# Editing an antibody Fv against a DSP-PTPase phosphatase

The target was the DSP-PTPase phosphatase fused to NAD+ Kinase domain-containing protein from Pseudomonadota.

Target sequence: MSTSLSTYLCTAFLGLSTALCTSLSTHAYAQNTQNAQNIDAPNVVPITAQLTTSGQPTAKALESLSAQGYEAVIYLAPPHVSDAVREENIIVGRQNMLFVNIPIVFNKPAVSDYETFAAILQGLGNKKVLVHCQVNMRASTMVFLYRVVVGKEDPSIAYESVSKVWTPSGPWKQLMLDVLQKHKISFEPY

Starting Fv, with heavy and light chains each numbered sequentially: VH: QVQLVQSGAEVKKPGASVKVSCKASGYTFTGYAIHWVRQAPGQGLEWMGYINSDDGETSYHQNFKDRVTMTRDTSISTAYMELSRLRSDDTAVYYCARSDLITGIPDGFDIWGQGTTVTVSS VL: DIVMSQSPSSLSASVGDRVTITCKSSQSLLDEKLGLTSLAWYQQKPGKSPKLLIYWASRLHSGVPDRFSGSGSGTDFTLTISSLQPEDFATYYCQQTYSGVTFGQGTKLEIK

Co-folded model of the target and the binder:
């Protein structure tokens, strides 16, 4: 018997509507898949109408984000990685978008990186956000954790956006286990 | 700003060893691999191997496997390549270069050292 | 080792010309899970270190002029310079990083 997203409604004190997000996410996902193919970046994964994960967009792709309705970029790699666009903060900022960099060295993710990411993303509300890193390994994993911990989504369904990109291993698998355990969520990443 | 700086030129006799250093600055050293590539006079580029700067794990090309040792010292952000039992055809410029560690398959080498000329002459 | 074969080994061209250099690998360089192709292009001038131009077959490295482009997939790859400039006379290398690391033998581009 599937636990509907309405199960979270016992705690839906109107600050979070998980059931509405799930329904809107399905329709918006189909529309965004067609639109998101205009982002020139590795491994683009539309999550909802308001949330897309990807690898590093080209400078030209970054220049077109506000025309696609994006309002913020959260960049999860250190700014001196090999594929970084050095002016990314300027390109995003001059479009009157928010730019946030959470520089996560790939082999050293921490629970505090997730907590910072989750606080920032939650604070963006209904804004249309691109979350990206180099190849979407960091971004897909962090967004998965956010969707499950904050969004109260079914982990086995939310995890599909990670498995399209990679099978998390090493410190990233451990990060997922640590965050899920902290929030008493039962799920074994595969 | 992001750079790799190598030790100076070396002149060696056949049978000796050489140890070349490669000091990183401007980035988190343990987030990357350091590759060693050599170029004999008038020739192309020849990959020798790499070291994972974080855990020190190495992978050597079979042509160098029995003569090369790659190490690093994370406290000073420096990688080393030592080539033993030198012979005259080891005369080359030796480069260090970095790659990301994130895919298990290195992407491009975006930062190179300036090169170290090693001359092996009898 | 994966063999990387470049052609031509050398060519002469004039400023403003469109130049094409090819590289063939002995096996596919595509990582099917990530959709990435482990192929890079480098420029090297005499007495200098190689400089990264293109990575993952087609992505332009930061700071490289957009007259450079890379294309191809699987085993056949092309570097194109759309309008040759005086500073582009150099030797060009392709590189695979799919299994170990192998460079092509190089293509020397000279001014006519």
């Amino acid at each position: 018997m599937s636990t509907s997203l309405s199960t979270y409604l016992c705690t839906a004190f109107l600050g979070l509507s998980t059931a509405l997000c799930t329904s809107l996410s399905t329709h918006a996902y189909a529309q965004n898949t067609q639109n998101a193919q205009n982002i020139d970046a590795p491994n683009v994964v539309p999550i909802t109408a308001q949330l897309t994960t990807s690898g590093q967009p080209t400078a030209k792709a970054l220049e077109s984000l506000s025309a696609q309705g994006y309002e913020a970029v959260i960049y999860l790699a250190p700014p001196h990685v090999s594929d970084a666009v050095r002016e990314e903060n300027i390109i995003v900022g001059r479009q009157n978008m928010l730019f946030v960099n959470i520089p996560i060295v790939f082999n050293k993710p921490a629970v505090s990186d997730y907590e910072t990411f989750a606080a920032i993303l939650q604070g963006l509300g209904n804004k249309k956000v691109l979350v990206h890193c180099q190849v979407n390994m960091r971004a897909s994993t962090m967004v998965f954790l956010y969707r499950v911990v904050v969004g109260k989504e079914d982990p086995s369904i939310a995890y599909e956006s990670v498995s399209k990109v990679w099978t998390p291993s090493g410190p990233w698998k451990q990060l997922m286990l640590d965050v899920l355990q902290k929030h008493k969520i039962s799920f074994e990443p595969y | 700003q992001v750079q790799l700086v190598q030790s100076g030129a070396e002149v060696k006799k056949p049978g000796a060893s050489v140890k070349v250093s490669c000091k990183a600055s401007g980035y988190t050293f343990t987030g990357y691999a350091i590759h060693w590539v050599r170029q004999a006079p008038g020739q192309g580029l020849e990959w020798m191997g790499y070291i994972n700067s974080d855990d020190g794990e190495t992978s050597y090309h079979q042509n160098f496997k029995d003569r090369v040792t790659m190490t690093r010292d994370t406290s000073i952000s420096t990688a080393y390549m030592e080539l033993s039992r030198l012979r005259s055809d080891d005369t080359a410029v030796y480069y260090c270069a970095r790659s990301d560690l994130i895919t298990g398959i290195p992407d491009g080498f975006d930062i190179w050292g300036q090169g170290t000329t090693v001359t092996v002459s009898s | 080792d994966i063999v990387m074969s470049q052609s031509p080994s050398s060519l002469s061209a004039s400023v403003g010309d469109r130049v094409t250099i090819t590289c063939k690998s002995s096996q596919s360089l595509l990582d099917e899970k990530l959709g990435l192709t482990s192929l890079a292009w480098y420029q090297q001038k005499p007495g200098k270190s190689p400089k990264l131009l293109i990575y993952w077959a087609s992505r332009l490295h930061s700071g490289v002029p957009d007259r450079f482009s890379g294309s191809g997939s699987g085993t056949d790859f092309t570097l194109t310079i759309s309008s040759l400039q005086p500073e582009d006379f150099a030797t060009y290398y392709c590189q695979q990083t799919y299994s170990g690391v192998t460079f092509g033998q190089g293509t020397k581009l000279e001014i006519k």

All structures and outcomes here were computed, so they are plausible predictions that no measurement has confirmed.

## 1. Light K33M/R59S

Carrying light K33M/R59S, the modelled complex appeared far less stable than the starting design, which remained the template for further edits. In CDR-L1, K33 had only grazed target V165, whereas R59 in CDR-L2 had made a salt bridge with target D40 and rested against A41 and P42. The variant could not be placed reliably. Serine lacks arginine's charge and reach, making R59S the likelier culprit, though the edits were not separated.

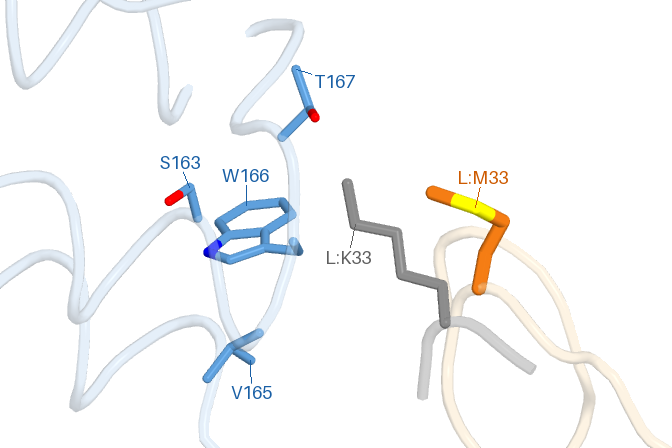
Light K33M laid onto the earlier pose near target V165 and W166, with the old side chain gray, the new one orange and target residues blue. These views use one predicted model apiece and draw its polar contacts as dashes; the discussion ignores those that don't recur across predictions.

## 2. Heavy Y32R/D100Y

Heavy Y32R/D100Y was predicted to impair binding severely. Y32 in CDR-H1 had brushed target H80 and V81, while D100 in CDR-H3 had hydrogen-bonded to target S82 and Q134. No convincing binding mode emerged. A bulky tyrosine probably could not replace a small carboxylate bridging two target loops, although the arginine may also have contributed.

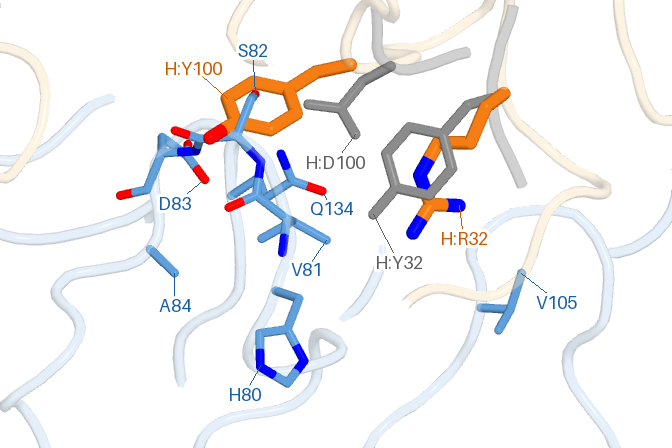
Heavy Y32R/D100Y laid onto the earlier pose beside target H80, V81, S82 and Q134.

## 3. Heavy G108H

The predicted affinity with heavy G108H exceeded the template's. This CDR-H3 glycine had made no lasting contact, but histidine lay against target S82 and hydrogen-bonded to it. An imidazole suits a small hydroxyl, offering both a polar partner and a flat surface, and that gain apparently outweighed light R59 losing its packing with target P42. This variant became the template.

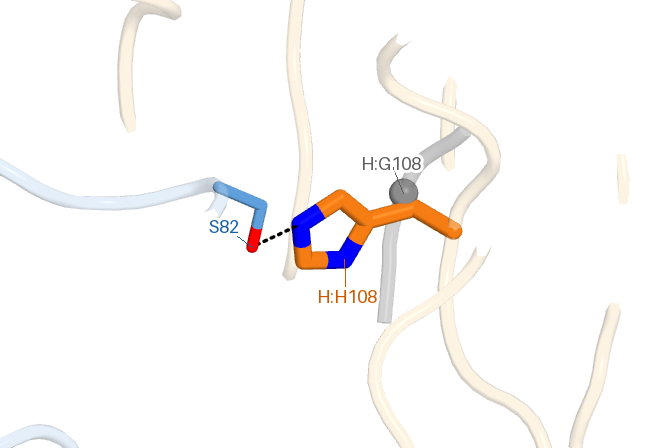
Heavy G108H beside target S82.

## 4. Heavy I102E/H108P

Modelled next was heavy I102E/H108P, which appeared to weaken binding. In CDR-H3, I102 had leaned on target Q134 and V135; glutamate instead met F106 and Q134 and formed a salt bridge with the helical R138. Heavy I105 also gained contact with target V135 and M137. Proline, however, scarcely reached target S82, and heavy D100 lost its hydrogen bond to that serine's backbone. The looser hold on S82 may have outweighed the gains.

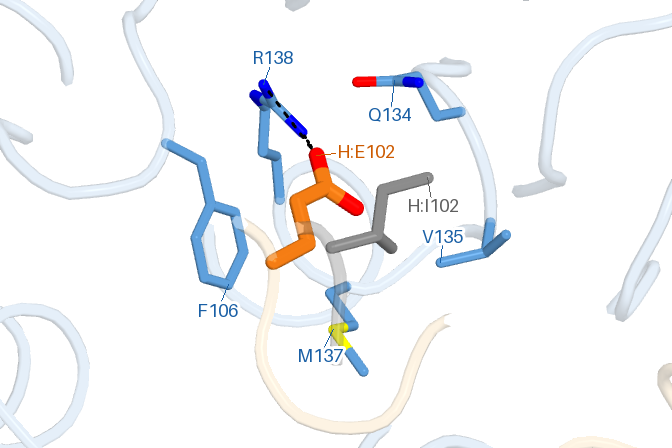
Heavy I102E among target F106, Q134, V135 and R138.

## 5. Heavy I102E

Alone, heavy I102E seemed to do little to predicted binding, and the template stayed unchanged. Glutamate again paired with target R138 and lay against F106, Q134 and V135, while light K33 gained a hydrogen bond to the target S163 backbone. Heavy D100 again lost its bond to the target S82 backbone, which, along with the cost of desolvating a charge, may have cancelled the benefit. This pointed to H108P as the liability in the previous variant.

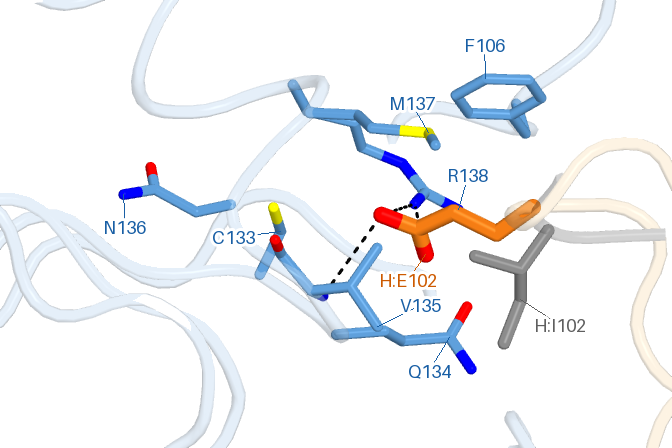
Heavy I102E with target F106, Q134, V135, M137 and R138.

## 6. Heavy G31D/light S38A

With heavy G31D/light S38A, the computed complex looked more stable than the template. Where the CDR-H1 glycine had hardly met target V105, aspartate supplied a side chain to rest on it. Light position 38 made no steady contact in either form.

Elsewhere, heavy Y32 gained a hydrogen bond to the target H80 backbone, the heavy L101 backbone bonded to target N107, and heavy I105 reached target V135. In exchange, heavy V2, D54 and I102 let go of target H80, N107 and Q134, respectively. The benefit may have come from this resettling, and neither edit could be credited alone. Both were carried forward.

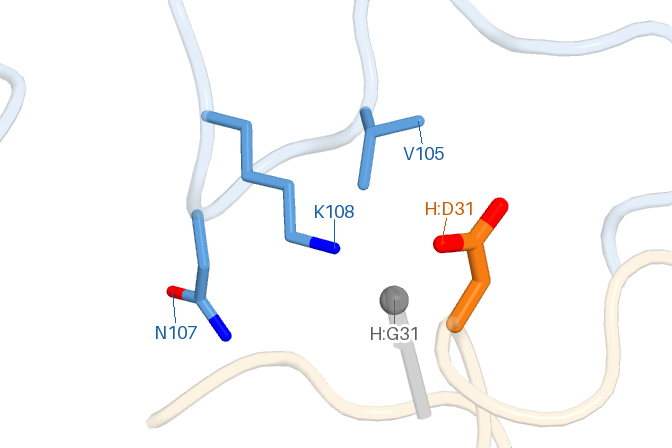
Heavy G31D near target V105, N107 and K108.

## 7. Heavy D100E/light L34K

The expected affinity with heavy D100E/light L34K trailed the template's by a wide margin. Heavy D100 had bonded to target Q134 and to both the side chain and backbone of S82. Light L34 in CDR-L1 had covered the target's helical M137 and V165. The variant found no dependable orientation. An extra methylene could have misaligned the hydrogen bonds, and lysine would have brought charge to a hydrophobic patch; either might explain the loss.

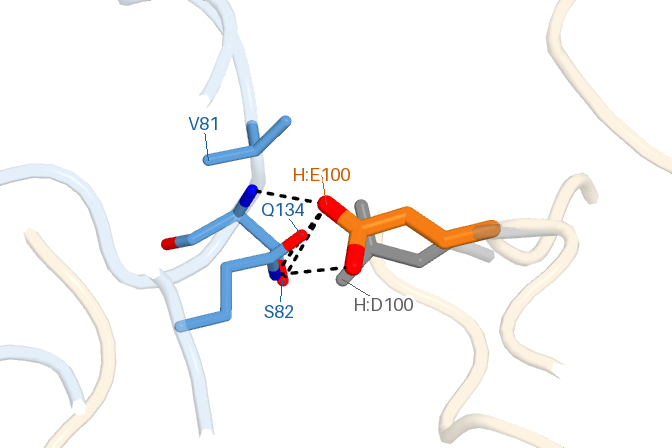
Heavy D100E beside target V81, S82 and Q134.

## 8. Heavy D31L

When heavy D31L was modelled, it appeared to impair binding. Leucine kept the contact with target V105 and added P78, but the hydrogen bond from the heavy L101 backbone to target N107 disappeared. Extra hydrophobic contact in CDR-H1 seemingly did not repay the disturbance to CDR-H3, and aspartate stayed.

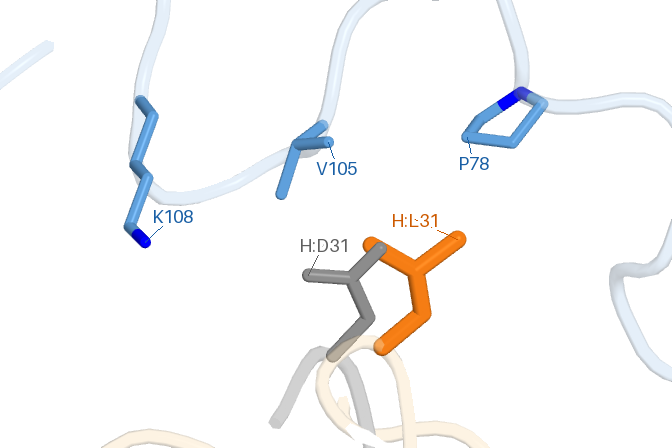
Heavy D31L with target P78, V105 and K108.

## 9. Heavy I102F/light L36N

Heavy I102F/light L36N seemed to hurt predicted binding badly. Phenylalanine retained isoleucine's contact with target F106 and added Q134. In CDR-L1, L36 had skimmed target P42 and V135, whereas asparagine made no consistent contact, and heavy I105 came away from target M137. The hydrophobic cover may have thinned, but these modest shifts did not fully explain so large a drop.

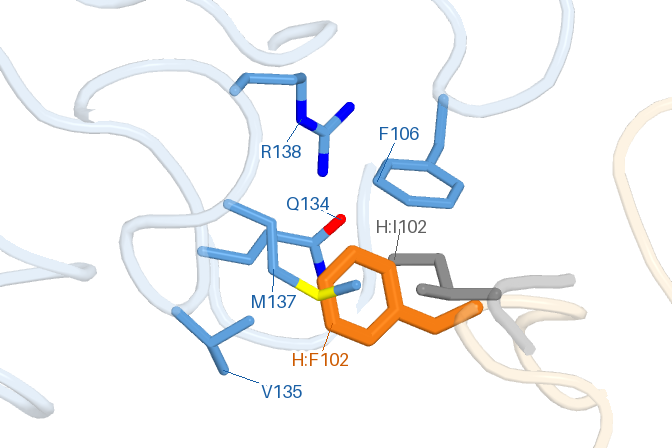
Heavy I102F among target F106, Q134, V135 and M137.

## 10. Heavy D31L/light R59W

Carrying heavy D31L/light R59W, the predicted complex appeared much less stable than the template. Heavy D31 had rested on target V105, while light R59 had paired with target D40, lain against P42 and hydrogen-bonded to the Q56 backbone. The variant's placement was too uncertain to read new contacts. D31L alone had cost less, suggesting further harm from tryptophan, which cannot form the salt bridge.

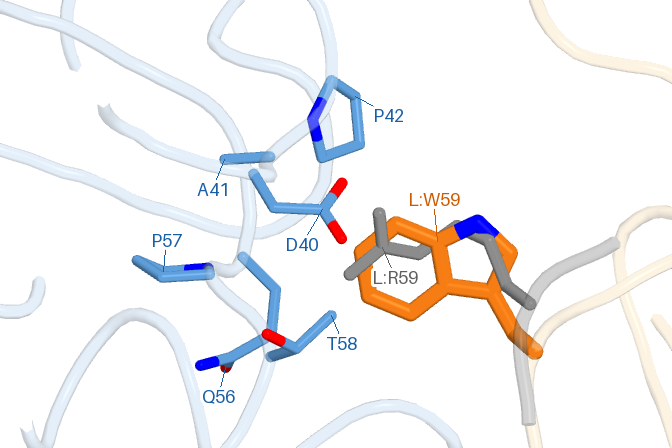
Light R59W near target D40, P42 and Q56.

## 11. Heavy R98I/D110F

Heavy R98I/D110F probably improved binding, according to the prediction. At the base of CDR-H3, isoleucine gave up arginine's hydrogen bond to the target H80 backbone and made no steady contact of its own. Phenylalanine sat against target S82, as aspartate had, and packing with target V81 passed from heavy Y32 to heavy D100.

These contacts did not readily explain the gain. Replacing two opposite charges with hydrophobic side chains may have seated the loop better, but neither edit was tried alone. The pair entered the template.

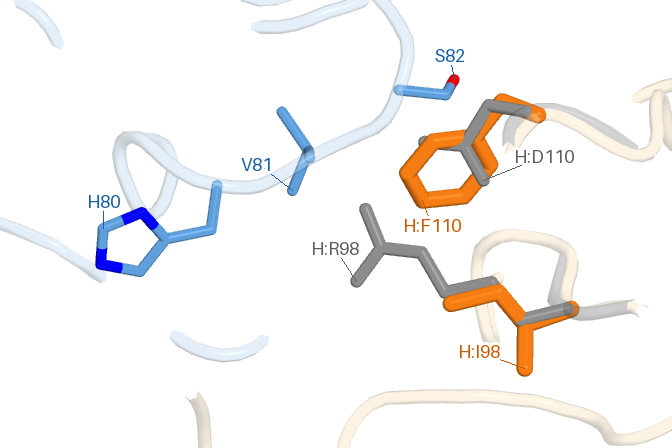
Heavy R98I/D110F beside target H80, V81 and S82.

## 12. Heavy T103W

The computed affinity with heavy T103W fell short of the template's. This CDR-H3 threonine had lightly touched target F106, N107 and M137. Tryptophan settled against M137, but heavy D100 and I105 lost their packing with target V81 and V135, and the heavy L101 backbone lost its bond to target N107. Although heavy Y32 gained a bond to target H80, the large ring apparently cost its neighbours more than it added.

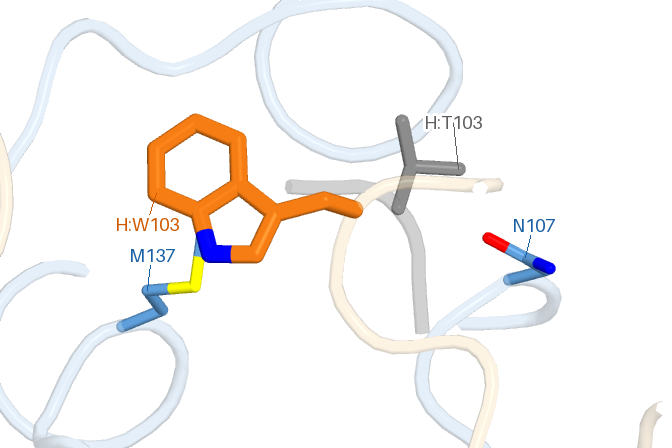
Heavy T103W near target N107 and M137.

## 13. Heavy D54E/I102D

Modelled here was heavy D54E/I102D, and it appeared to weaken binding. In CDR-H2, glutamate preserved the salt bridge with target K108. Heavy D102 abandoned isoleucine's packing with target F106, and its backbone bonded to target N107 in place of heavy L101. Heavy T103 picked up target F106, and heavy I105 met target Q134. This suggested an unfavorable shift of CDR-H3, though a cost from D54E could not be excluded.

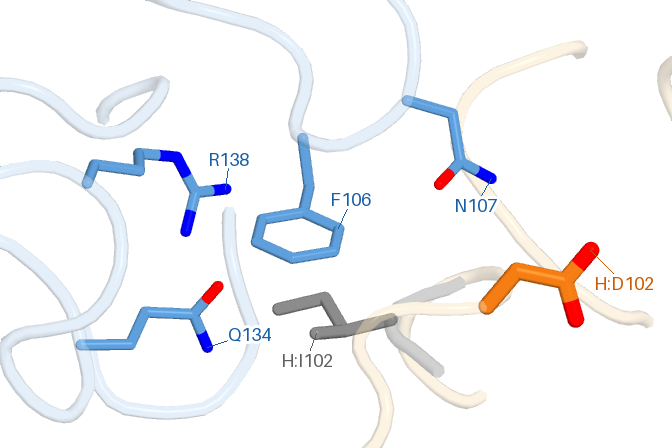
Heavy I102D with target F106, N107, Q134 and R138.

## 14. Heavy F110E/light Y55V

Heavy F110E/light Y55V seemed to hurt greatly in the model. Glutamate left target S82 for a salt bridge with R86. In the light framework, Y55 had rested on target D83, and valine touched both S82 and D83. Heavy T30 and D31 engaged target K108, and heavy V2 regained target H80. However, heavy D100 lost both hydrogen bonds to target S82, and heavy Y32 lost its bond to the target H80 backbone. The new charge pairs apparently could not replace that network.

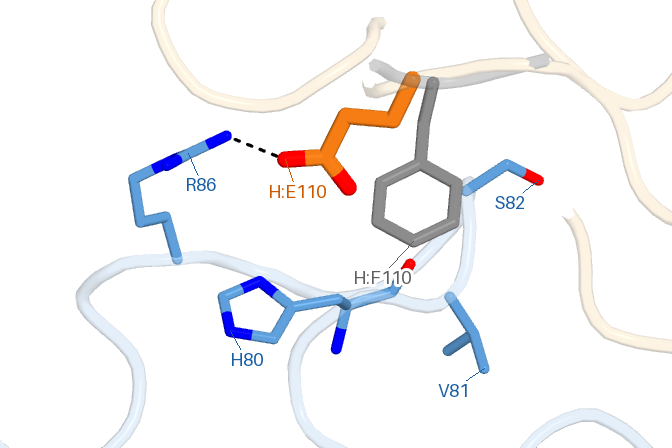
Heavy F110E near target H80, S82 and R86, with the old binder laid onto the new pose.

## The final design and what the target favors

The best design was variant 11, carrying heavy G31D/R98I/G108H/D110F and light S38A. It was predicted to bind far better than the start, with a confidently modelled interface.

Final sequences: VH: QVQLVQSGAEVKKPGASVKVSCKASGYTFTDYAIHWVRQAPGQGLEWMGYINSDDGETSYHQNFKDRVTMTRDTSISTAYMELSRLRSDDTAVYYCAISDLITGIPDHFFIWGQGTTVTVSS VL: DIVMSQSPSSLSASVGDRVTITCKSSQSLLDEKLGLTALAWYQQKPGKSPKLLIYWASRLHSGVPDRFSGSGSGTDFTLTISSLQPEDFATYYCQQTYSGVTFGQGTKLEIK

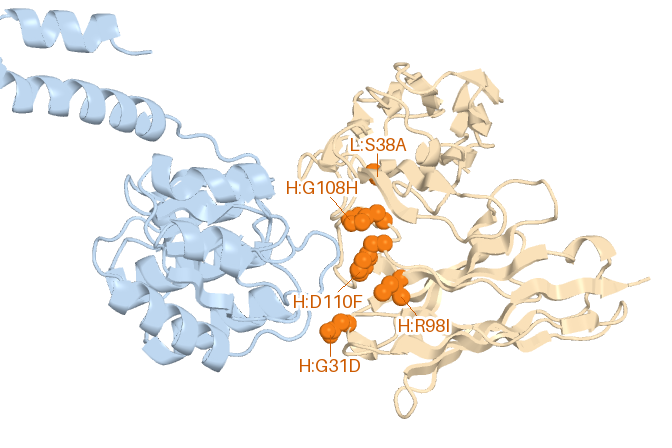
The whole final complex, with the target pale blue, the binder pale orange and side chains that differ from the start as orange spheres.

The predictions favored a close hold on the target loop from H80 to D83. At its centre, a short carboxylate at heavy 100 bridged target S82 and Q134, and histidine at heavy 108 gave S82 another hydrogen bond. Aromatic residues at heavy 32, heavy 110 and light 55 surrounded them, with F110 favored in company with heavy I98. Heavy D31, which arrived with light A38, was preferred to leucine.

Hydrophobic side chains carried the neighbouring surface: heavy I102 on target F106, heavy I105 on target V135 and M137, light L34 on target M137 and V165, and light W56 on target P42 and V135. Heavy 102 also tolerated a glutamate that reached target R138. The favored designs kept arginine at light 59 for target D40 and an acid at heavy 54 for target K108.

The predictions argued against trading the S82 hydrogen bonds for new salt bridges, and against bulk at heavy 31 or 103 that cost the heavy L101 backbone its bond to target N107. Every variant replacing heavy D100 or light R59 fared far worse, although each carried a second edit, so both looked safest left alone.